How does an antibody grip a helical surface where aromatic and aliphatic side chains lie next to charged and polar ones? It has to cover the greasy parts while finding partners for the polar groups it shuts away from water. That is the problem posed by this site on SKP1-like protein 7 from Arabidopsis thaliana.

Target sequence: MSTKKIMLKSSDGKMFEIEEETARQCQTIAHMIEAECTDNVIPVSNVTSEILEMVIEYCNKHHVDAANPCSDEDLKKWDKEFMEKDQYTIFHLMNAAYDLHIKSLLALAYQTVADMVNDNKWAFE

Starting antibody Fv: VH: EVQLVQSGAEVKKPGSSVKVSCKASGYSETLYLIHWVRQAPGQGLEWIGEILLHFAFTKYNQKFKDRATLTVDKSTSTAYMELSSLRSEDTAVYYCARDDIEDDTSDFAVWGQGTLVTVSS VL: DIQMTQSPSSVSASVGDRVTITCKASQSVYNDLAWYQQKPGKSPKLLIYKASNLASGVPSRFSDSGSGTDFTLTISSLQPEDFATYFCQQEFTLPVTFGGGTKVEIK

Here is the predicted structure of the unmutated complex.
């Protein structure tokens, strides 16, 4: 039960705590942990605190826990509700997912934009 | 199905630039990356960078960051790699490769035929 | 950068032989490892992705074992068409890096 924690620092300087095991499943963050950080603070310099909080929420939900696996259907429902955001927020989540090499979140954000276009909810105004 | 067709071979002088095109054909509405990889004669593979086709987001191998430029023309589904300040060491076959964004795909399933770039004095 | 070290650099084998090729990463890449086959004058062809999944159309004589840092490509019964150079690749972290290649020669 005791797990290591690391700190992520957003571009606007806010600090976020995440389980090391969860962070290691985010490929770019895992590399940062392995390469350098002796004080356990990992800068995420292209992502604002608002967007980073959402990224961490996504990663926490998608963390695989062998003792308590979440069903695929539960995850699909959660993802749909998680993506109930405005298009500005979706675009910035997509950019952050790309910067952080989180392909599953990138794919989810892209599908959400495609769905908005198909539903005529995407304004070209 | 999906194919990547690259522009033809080029011969260049040191100090000049080259721009290689990579046109995707076949239907696809999925999100994908185009990676650029080169292979010098008798050598292994070296990654140059990637571009996310629909949004033109890029990442570069630091080795090439100051000389390589990746761009995309979404209307023609064509990616471009430009390498400047060419040297004889840049003589290689340049490949583009497609990486579909899905949970289980972190690899290059579709490759272009390659473009030989020869840099000679 | 994650360094990918392949061995051997070349192997000579007869049709029907079992051939093994190893790939070692300088740090864990978990299961984000792919194998490619490249024949002379051709672009690489994906064989295995995510360390254990055969790409479409790849014969079952190809397999992978391992995870983390140590991976092995096995050709269980070498065929004449398997003459090629084989590369491992990681994309766990950028930059994407490839092993130096293993040339398989048929006697």
């Amino acid at each position: 039960m005791s797990t290591k924690k690391i700190m992520l620092k957003s571009s606007d300087g806010k600090m976020f705590e995440i389980e090391e095991e969860t962070a290691r499943q985010c490929q770019t963050i895992a590399h940062m942990i392995e390469a350098e950080c002796t004080d356990n603070v990992i800068p995420v310099s292209n992502v604002t605190s608002e967007i980073l909080e959402m990224v961490i929420e996504y990663c926490n939900k998608h963390h695989v826990d062998a003792a308590n696996p979440c069903s695929d259907e539960d995850l699909k429902k959660w993802d749909k509700e998680f993506m109930e955001k405005d298009q500005y927020t979706i675009f910035h989540l997509m950019n952050a997912a790309y910067d952080l090499h989180i392909k599953s979140l990138l794919a989810l954000a892209y599908q959400t934009v495609a769905d908005m276009v198909n539903d005529n909810k995407w304004a070209f105004e | 199905e999906v194919q990547l067709v690259q522009s033809g071979a080029e011969v260049k002088k040191p100090g000049s630039s080259v721009k290689v095109s990579c046109k995707a054909s076949g239907y696809s509405e999925t999100l994908y990356l185009i990676h650029w990889v080169r292979q010098a004669p008798g050598q292994g593979l070296e990654w140059i960078g990637e571009i996310l086709l629909h949004f033109a987001f890029t990442k570069y191998n630091q080795k090439f960051k100051d000389r390589a430029t990746l761009t995309v023309d979404k209307s023609t589904s064509t990616a471009y790699m430009e390498l400047s300040s060419l040297r004889s060491e840049d003589t290689a076959v340049y490949y583009c490769a497609r990486d579909d964004i899905e949970d289980d795909t972190s690899d290059f399933a579709v490759w272009g035929q390659g473009t030989l770039v020869t840099v000679s004095s | 950068d994650i360094q990918m070290t392949q061995s051997p650099s070349s192997v000579s084998a007869s049709v029907g032989d079992r051939v093994t090729i190893t790939c070692k990463a300088s740090q864990s890449v978990y299961n984000d490892l792919a194998w490619y086959q490249q024949k002379p004058g051709k672009s690489p062809k994906l064989l295995i992705y995510k360390a254990s999944n055969l790409a479409s159309g790849v014969p079952s004589r190809f397999s992978d074992s391992g995870s983390g840092t140590d991976f092995t490509l096995t050709i269980s019964s070498l065929q004449p068409e398997d003459f090629a150079t084989y590369f491992c690749q990681q994309e766990f972290t950028l930059p994407v890096t490839f092993g130096g290649g293993t040339k398989v020669e048929i006697k």

All structures and binding effects here are computed, not measured. Binder residues carry the label VH or VL, and residues without one belong to the target. Numbering runs sequentially along each chain and follows no antibody scheme. Each variant is built on and compared with the template, the best design so far.

In the starting model, CDR-H2 lies against the target's F91, M94, Y98, L106 and Y110. VH D99 and VL E91 form salt bridges with target K103, while VL loops also meet target Q27 and H31.

Does the VH F57W + VL T93V variant retain less affinity than the starting design?

Prediction: No, it holds more, and it becomes the template. In CDR-H2, VH W57 keeps the phenylalanine's contacts with F91, N95 and Y98, reaches M94, and adds a backbone hydrogen bond to Y98. Nearby, VH F55 picks up F91. In CDR-L3, VL V93 rests on H31 as the threonine did. The broader indole plausibly covers this patch better, though the two mutations are not tested apart.

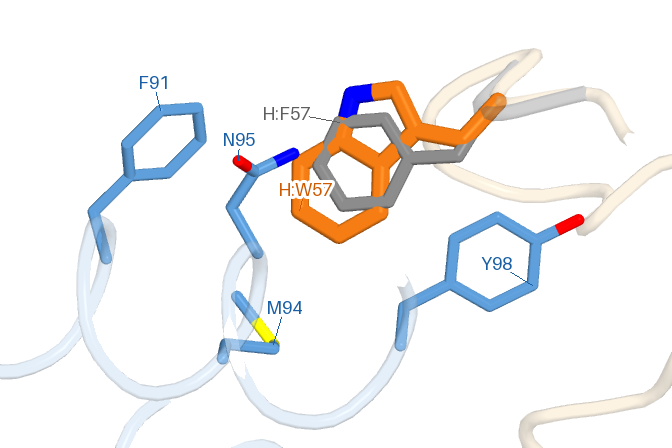
VH F57W is shown with F91, M94, N95 and Y98, with the old side chain gray, the new one orange and target residues blue. Each close-up shows one of several predicted models, with close polar atoms joined by dashes; the discussion ignores those that don't recur across predictions.

Does VH S28G + VH E102F make the antibody bind better?

Prediction: No, binding stays about the same, and the template stands. VH position 28 in CDR-H1 makes no lasting contact with either side chain. In CDR-H3, VH E102 only grazes A107 and Y110, whereas phenylalanine lies against both and against Q111. The ring looks well matched to this surface, so the contacts do not explain the lack of gain.

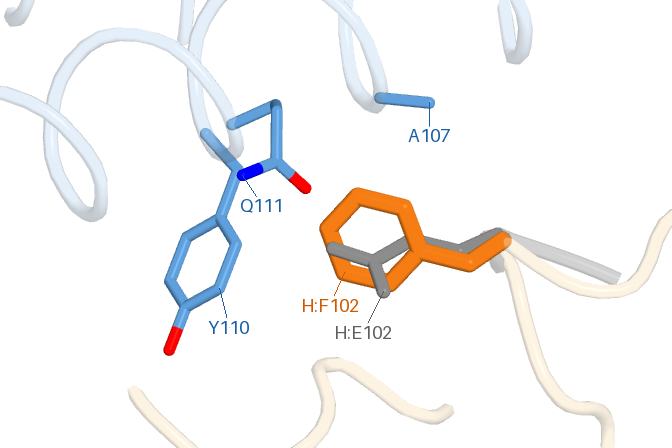
VH E102F is shown beside target A107, Y110 and Q111.

Is there any binding benefit from VH E29S + VH T58Y + VH E102K?

Prediction: No benefit and no harm, so none is kept. VH S29 makes a backbone hydrogen bond to Y110, while VH Y58 and VH K102 remain at the fringe, like the residues they replace. VH D107 gains a salt bridge to K103, but VH H54 and VH F55 come off Y110. The gains and losses may cancel.

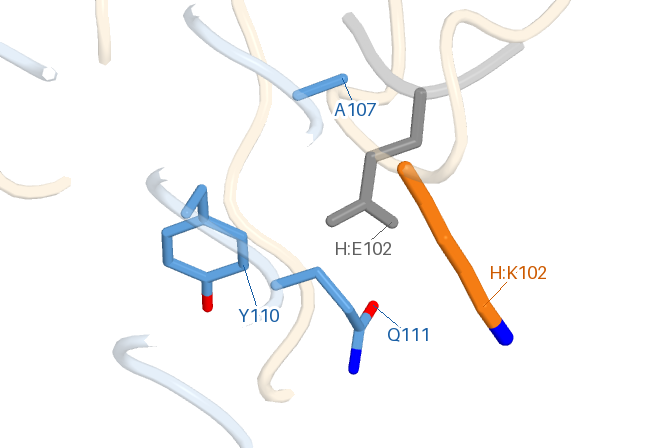
VH E102K is shown with target A107, Y110 and Q111.

Does VH D99E + VH S106D + VL L94P leave less affinity than the template has?

Prediction: No, affinity rises, and all three mutations carry forward. In CDR-H3, the longer VH E99 preserves the salt bridge to K103, and VH D106 adds another where serine had no stable contact. Together with VL E91, they surround the lysine's positive charge with carboxylates, a likely source of the gain. VL P94 sits on H101 as leucine did and may also help by stiffening CDR-L3.

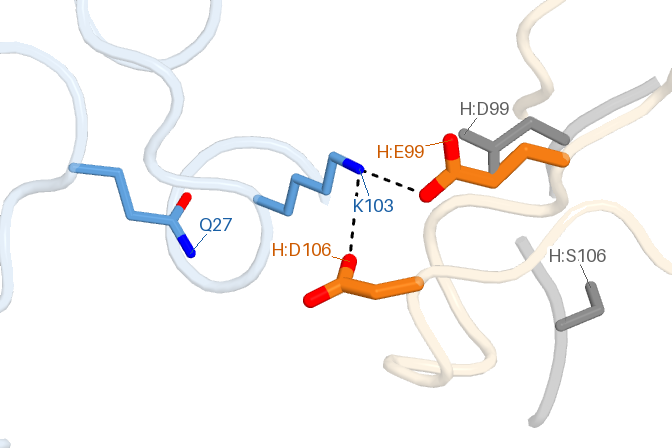
VH D99E + VH S106D is shown with target Q27 and K103.

Does VH L53F + VH E102F + VL E91D improve binding?

Prediction: No, it stays about level, and the template is unchanged. VH F53 finds no steady partner, and the shorter VL D91 keeps both the salt bridge to K103 and the backbone hydrogen bond to H101. VH F102 again covers A107, Y110 and Q111. That may be offset by VH D106 losing its salt bridge and VH H54 leaving Y110.

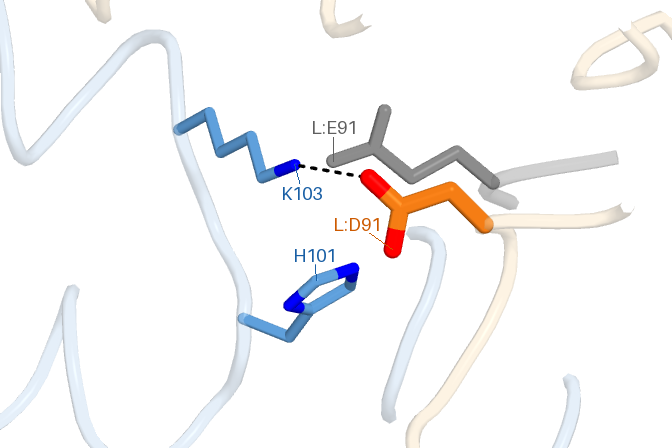
VL E91D is shown beside target H101 and K103.

Any binding benefit from VH K59L + VL V93N + VL P94I?

Prediction: None. The set is a liability and is dropped. In CDR-H2, VH L59 stays on Y98 but lacks the lysine's contact with the acidic D99. VL N93 trades Q27 for A30, and VL I94 reaches H31 as well as H101. Meanwhile, VH L31 and VH L52 leave L106, and VL D1 comes close to the like charge of E34. Poorer hydrophobic cover and a poorer charge match could both contribute.

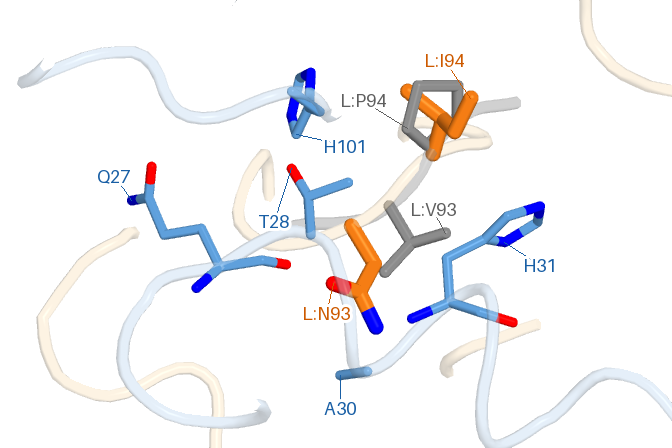
VL V93N + VL P94I is shown with target Q27, T28, A30, H31 and H101.

Does the VH E102I + VL Y30D + VL N31D variant retain less affinity than the template?

Prediction: No, it retains about the same and is not adopted. VH I102 covers A107, Y110 and Q111, so an aliphatic side chain can reach this patch too. Neither new aspartate in CDR-L1 engages the target. VH L52 loses L106 and VH D106 loses its salt bridge, perhaps balancing the added packing.

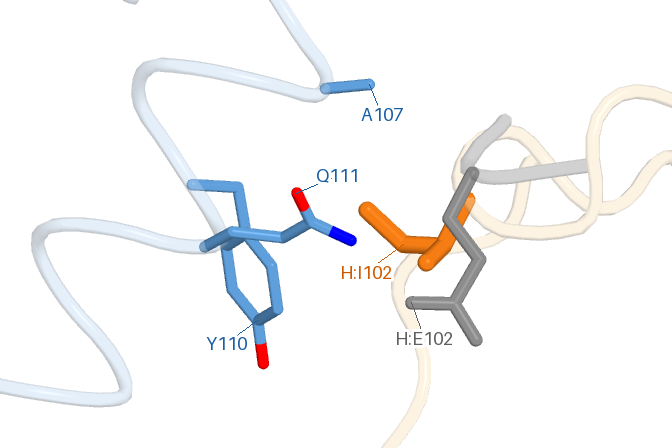
VH E102I is shown with target A107, Y110 and Q111.

Does VH E102F + VL Y30D make for better binding?

Prediction: No, binding is about the same, so the template stays. The phenylalanine takes its familiar place on A107, Y110 and Q111, and VL D30 gives up only a glancing touch on R24. VH H54 gains a hydrogen bond to E125, but VH I101 leaves A107 and VL D32 loses its hydrogen bond to Q27. New contacts again seem to come at the expense of old ones.

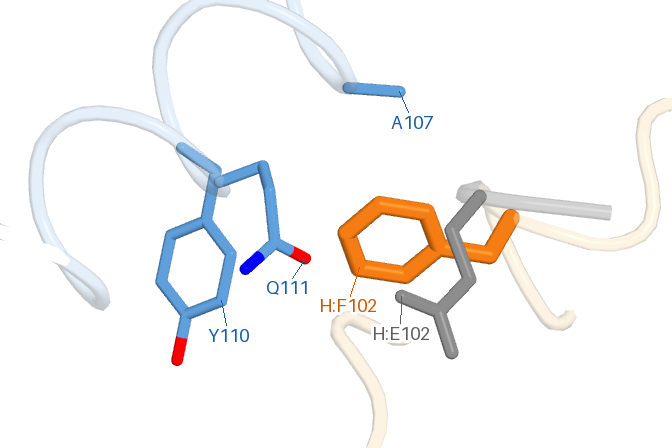
VH E102F is drawn alongside target A107, Y110 and Q111.

Is anything gained from VH I101N + VL Q27N + VL E91Y?

Prediction: No, binding suffers, and the variant is set aside. VH I101 in CDR-H3 lies across K103, L106 and A107, and asparagine replaces that packing with a hydrogen bond to the K103 backbone. VL Y91 keeps its backbone bond to H101 but cannot form a salt bridge, and the bridge from VH D106 goes too. VL N27 only skims H31 and E34. A looser hold around K103 is the likely cost.

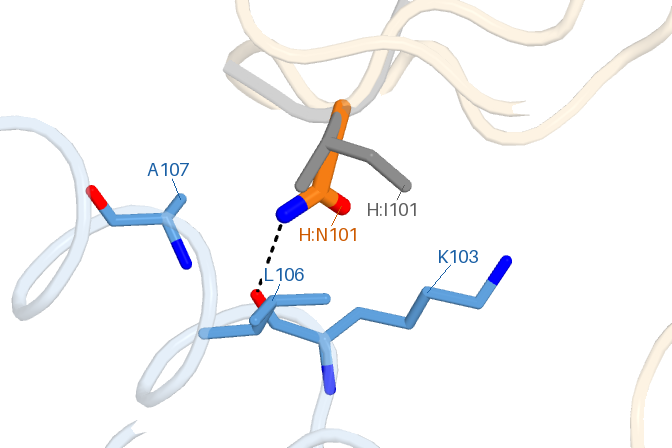
VH I101N is shown with target K103, L106 and A107.

Does VH E29T + VL Y30K + VL P94Q lower affinity relative to the template?

Prediction: Yes, the variant retains less and is dropped. VH T29 and VL K30 are as peripheral as their predecessors, and VL Q94 still meets H101. The losses lie elsewhere, as VH L52 leaves L106, VH H54 leaves Y110 and VH I101 leaves K103. Proline may help set the loop's shape, but the direct contacts offer little explanation.

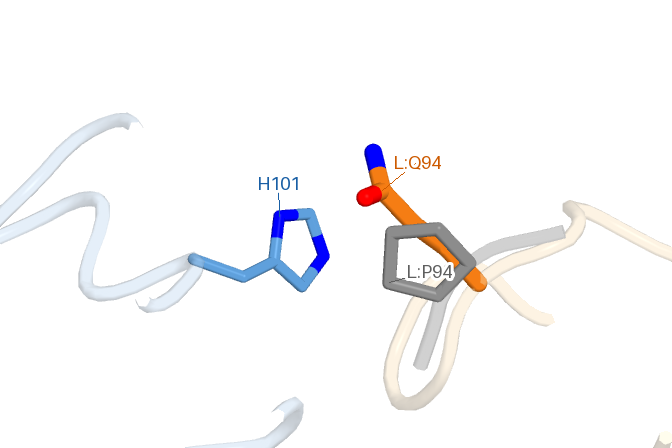
VL P94Q is shown beside target H101.

Does VL S52G + VL E91D help the antibody bind?

Prediction: No, binding hardly moves, and the template remains. VL position 52 in CDR-L2 has no steady contact, and VL D91 again holds H101 and K103, suggesting that either acid serves. The packing lost in the previous variant is lost here too, without a penalty, which warns against blaming those losses alone.

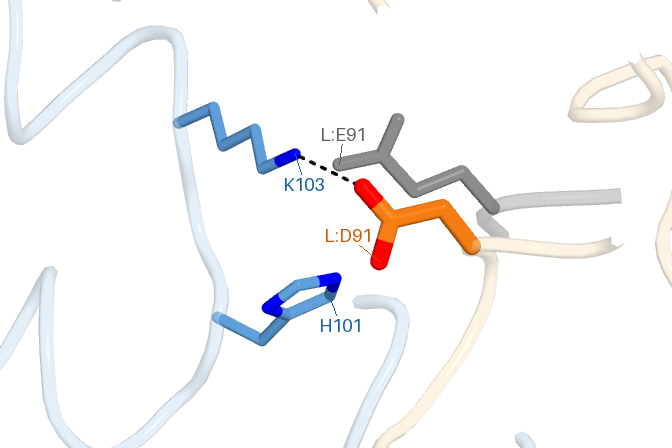
VL E91D is drawn with target H101 and K103.

Any benefit to binding from VH E50M + VH F55M + VL P94H?

Prediction: None. It is a large liability and is rejected. VH M50 still touches Y98 but loses the glutamate's hydrogen bond to it. VH M55 gives up F91 and M94 for V113 and A114, and VL H94 moves from H101 to hydrogen-bond with Y98. The whole antibody shifts, with VH L52 leaving Y98 and L106. Together, the mutations appear to disrupt how CDR-H2 seats around Y98.

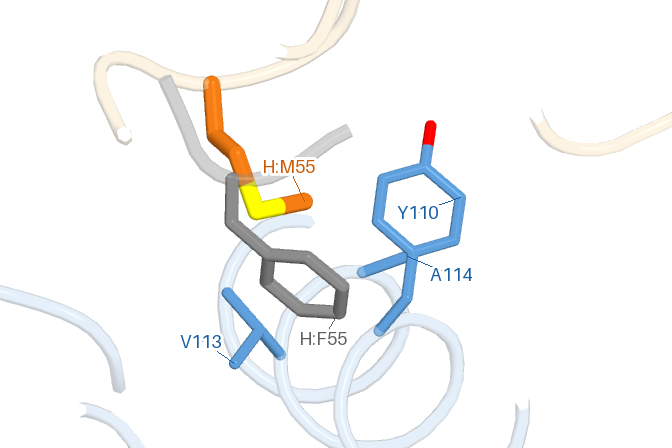
VH F55M is shown with target Y110, V113 and A114, with the earlier binder superimposed on the new pose.

Does the VH S28G + VH H54P + VH E102F variant hold less affinity than the template?

Prediction: No, it holds slightly more and becomes the template. VH P54 rests on Y110 as histidine did, VH F102 covers A107, Y110 and Q111, and VH T30 gains a hydrogen bond to Y110. VH G28 has no regular partner. Since the glycine and phenylalanine were neutral together earlier, proline may help the loops settle around Y110. The template has changed since then, however, so its effect is not isolated.

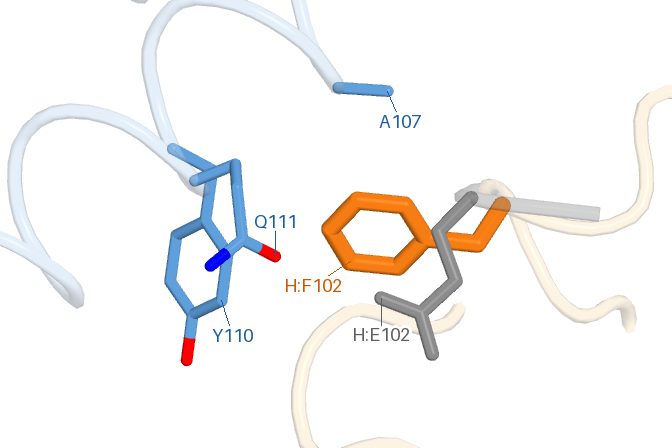
VH E102F is shown among target A107, Y110 and Q111.

Does VH D104L + VH A109P + VL Y30D make the antibody bind better?

Prediction: Yes, binding goes up slightly, and all three are kept. In CDR-H3, VH L104 lies against K103 and S104, where aspartate had no lasting contact. Lysine has a hydrocarbon stem as well as a charged tip, so leucine is a reasonable neighbor. VH P109 and VL D30 do not engage the target, though indirect effects remain possible.

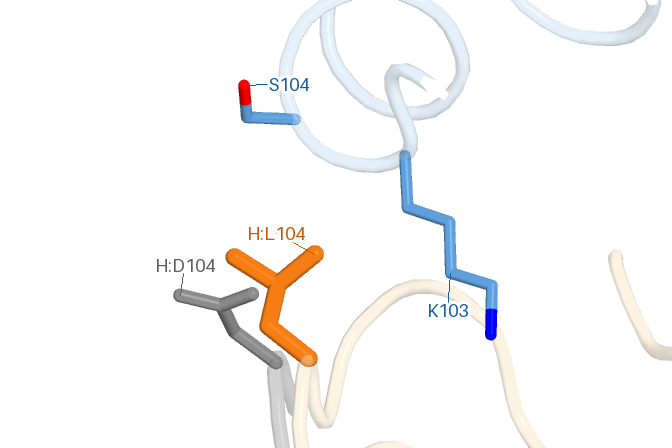
VH D104L is shown beside target K103 and S104.

Is there a binding benefit from VH D106Y + VL S28K + VL F92N?

Prediction: None. Binding weakens, and the template stands. VH Y106 touches K103 but forfeits the salt bridge. VL F92 in CDR-L3 lay against Q27, which asparagine merely brushes, and VL K28 only skirts H31 and E34. The antibody shifts, with VH T30 and VH L31 leaving Y110. Losing the acid, the ring or both may unseat it.

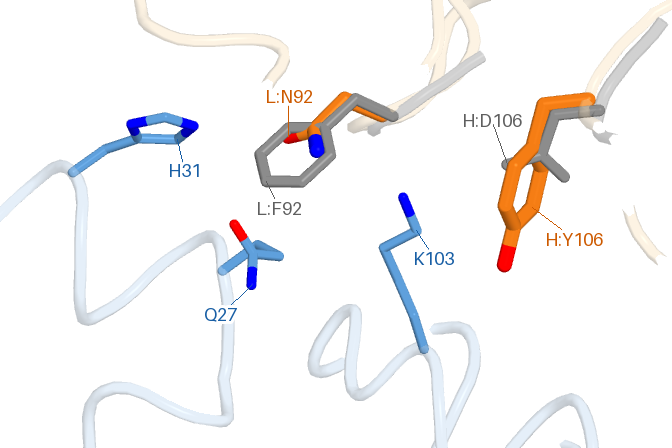
VL F92N + VH D106Y is shown with target Q27, H31 and K103, with the earlier binder superimposed on the new pose.

Does VH W57N + VH F102V + VL V93S leave the antibody with less affinity?

Prediction: Yes, it retains less, so these are discarded. VH N57 hydrogen-bonds to N95 and stays on Y98 but no longer covers F91 and M94. VH V102 scarcely reaches A107, while VL S93 adds a hydrogen bond to H31. The new polar bonds apparently cannot repay the loss of broad aromatic packing.

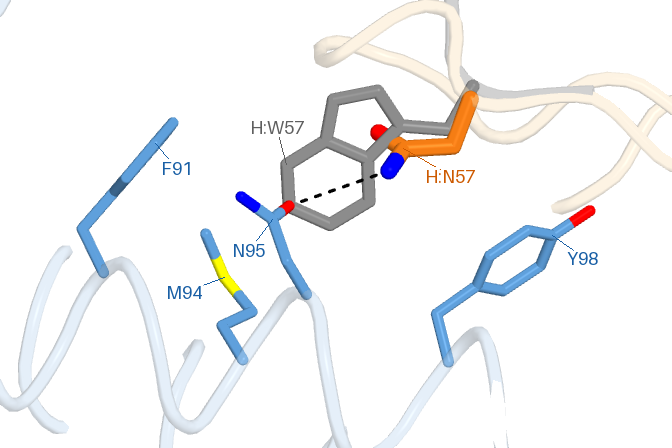
VH W57N is shown with target F91, M94, N95 and Y98.

Does VH L31P + VH W57L + VH F102Y strengthen binding?

Prediction: No, the variant binds worse and is not kept. In CDR-H1, VH P31 holds Y110 but loses L106. VH L57, although hydrophobic, misses F91 and M94 just as asparagine did, hinting that size matters here. VH Y102 hydrogen-bonds to Q111 but comes off Y110. All three give up packing, so any could share the blame.

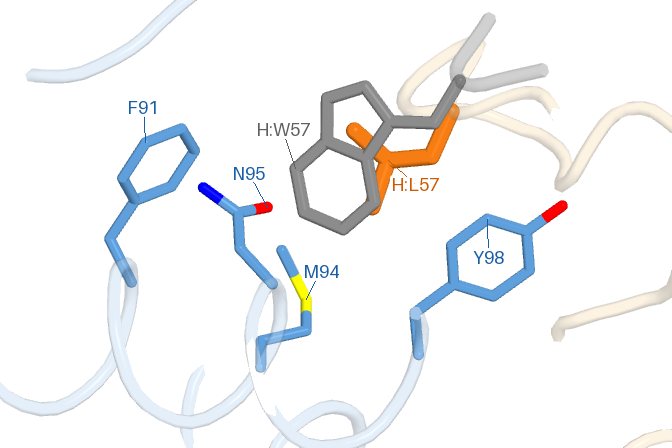
VH W57L is drawn beside target F91, M94, N95 and Y98.

Any binding benefit from VH T30F + VH E99Y + VH D106Q?

Prediction: None. The combination does harm and is dropped. No new side chain makes a stable contact. VH F30 loses the hydrogen bond to Y110, while VH Y99 and VH Q106 lose the salt bridges to K103. The result fits a need for acids near that lysine, although thinner packing on Y110 and L106 may also matter.

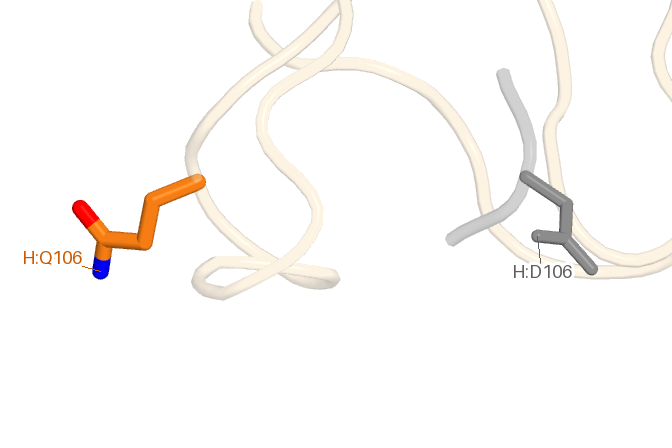
VH D106Q is shown with the earlier binder superimposed on the new pose and no target residue near enough to draw.

Does the VH L31W + VL D32S + VL F92S variant retain less affinity than the template?

Prediction: Yes, slightly less, and the template stays. VH W31 keeps Y110 but exchanges L106 for V113 and A114. VL S92 replaces ring packing on Q27 with a hydrogen bond, and VL S32 loses only a faint contact. VH T30 also loses its bond to Y110. The replacement contacts may make up for much of what goes.

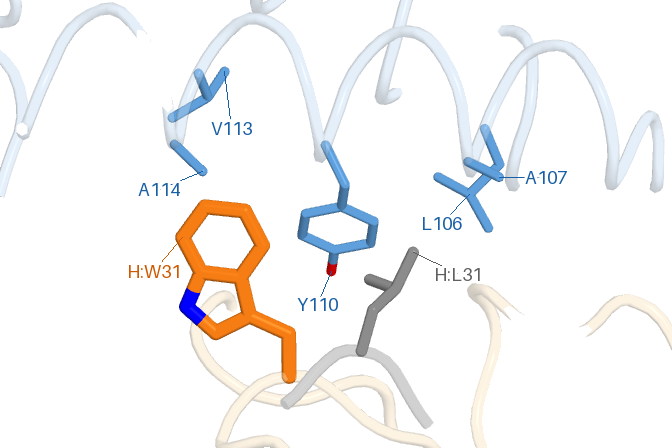
VH L31W is shown with target L106, A107, Y110, V113 and A114.

The best design overall therefore carries VH S28G + VH H54P + VH F57W + VH D99E + VH E102F + VH D104L + VH S106D + VH A109P, with VL Y30D + VL T93V + VL L94P. It is predicted to bind far better than the starting antibody, and its interface is modelled with confidence.

Final sequence: VH: EVQLVQSGAEVKKPGSSVKVSCKASGYGETLYLIHWVRQAPGQGLEWIGEILLPFAWTKYNQKFKDRATLTVDKSTSTAYMELSSLRSEDTAVYYCAREDIFDLTDDFPVWGQGTLVTVSS VL: DIQMTQSPSSVSASVGDRVTITCKASQSVDNDLAWYQQKPGKSPKLLIYKASNLASGVPSRFSDSGSGTDFTLTISSLQPEDFATYFCQQEFVPPVTFGGGTKVEIK

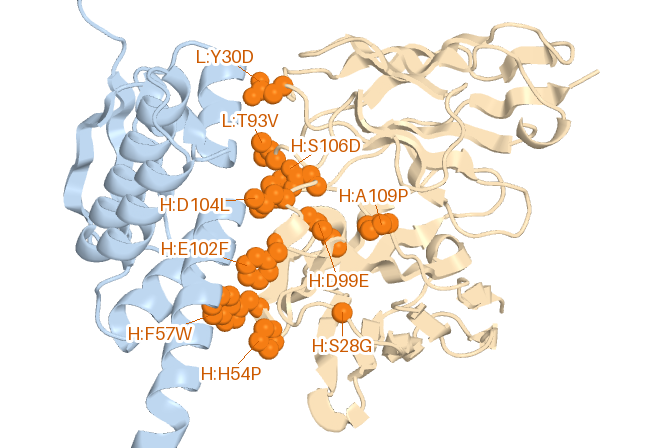
The final complex is shown with the target pale blue, the binder pale orange and side chains that differ from the start as orange spheres.

What, then, does this target want? Because the mutations came in groups, each preference is an inference. On the hydrophobic face, the predictions favor a large aromatic at VH 57, with tryptophan spanning F91, M94, N95 and Y98. It is supported by VH F55, by leucines at VH 31 and VH 52, and by VH E50 and VH K59 hydrogen-bonding to Y98. Around Y110, they modestly favor VH P54 together with VH F102, although filling VH 102 brought no gain in other combinations.

At K103, the predictions favor acids at VH 99, VH 106 and VL 91 for the charge, with aliphatic VH I101 and VH L104 alongside. In CDR-L3, they favor VL F92 on Q27, VL V93 on H31 and VL P94 on H101. They argue against removing the acids around the lysine, shrinking the aromatic side chains, trading broad packing for an isolated hydrogen bond, or rebuilding several residues around Y98 at once.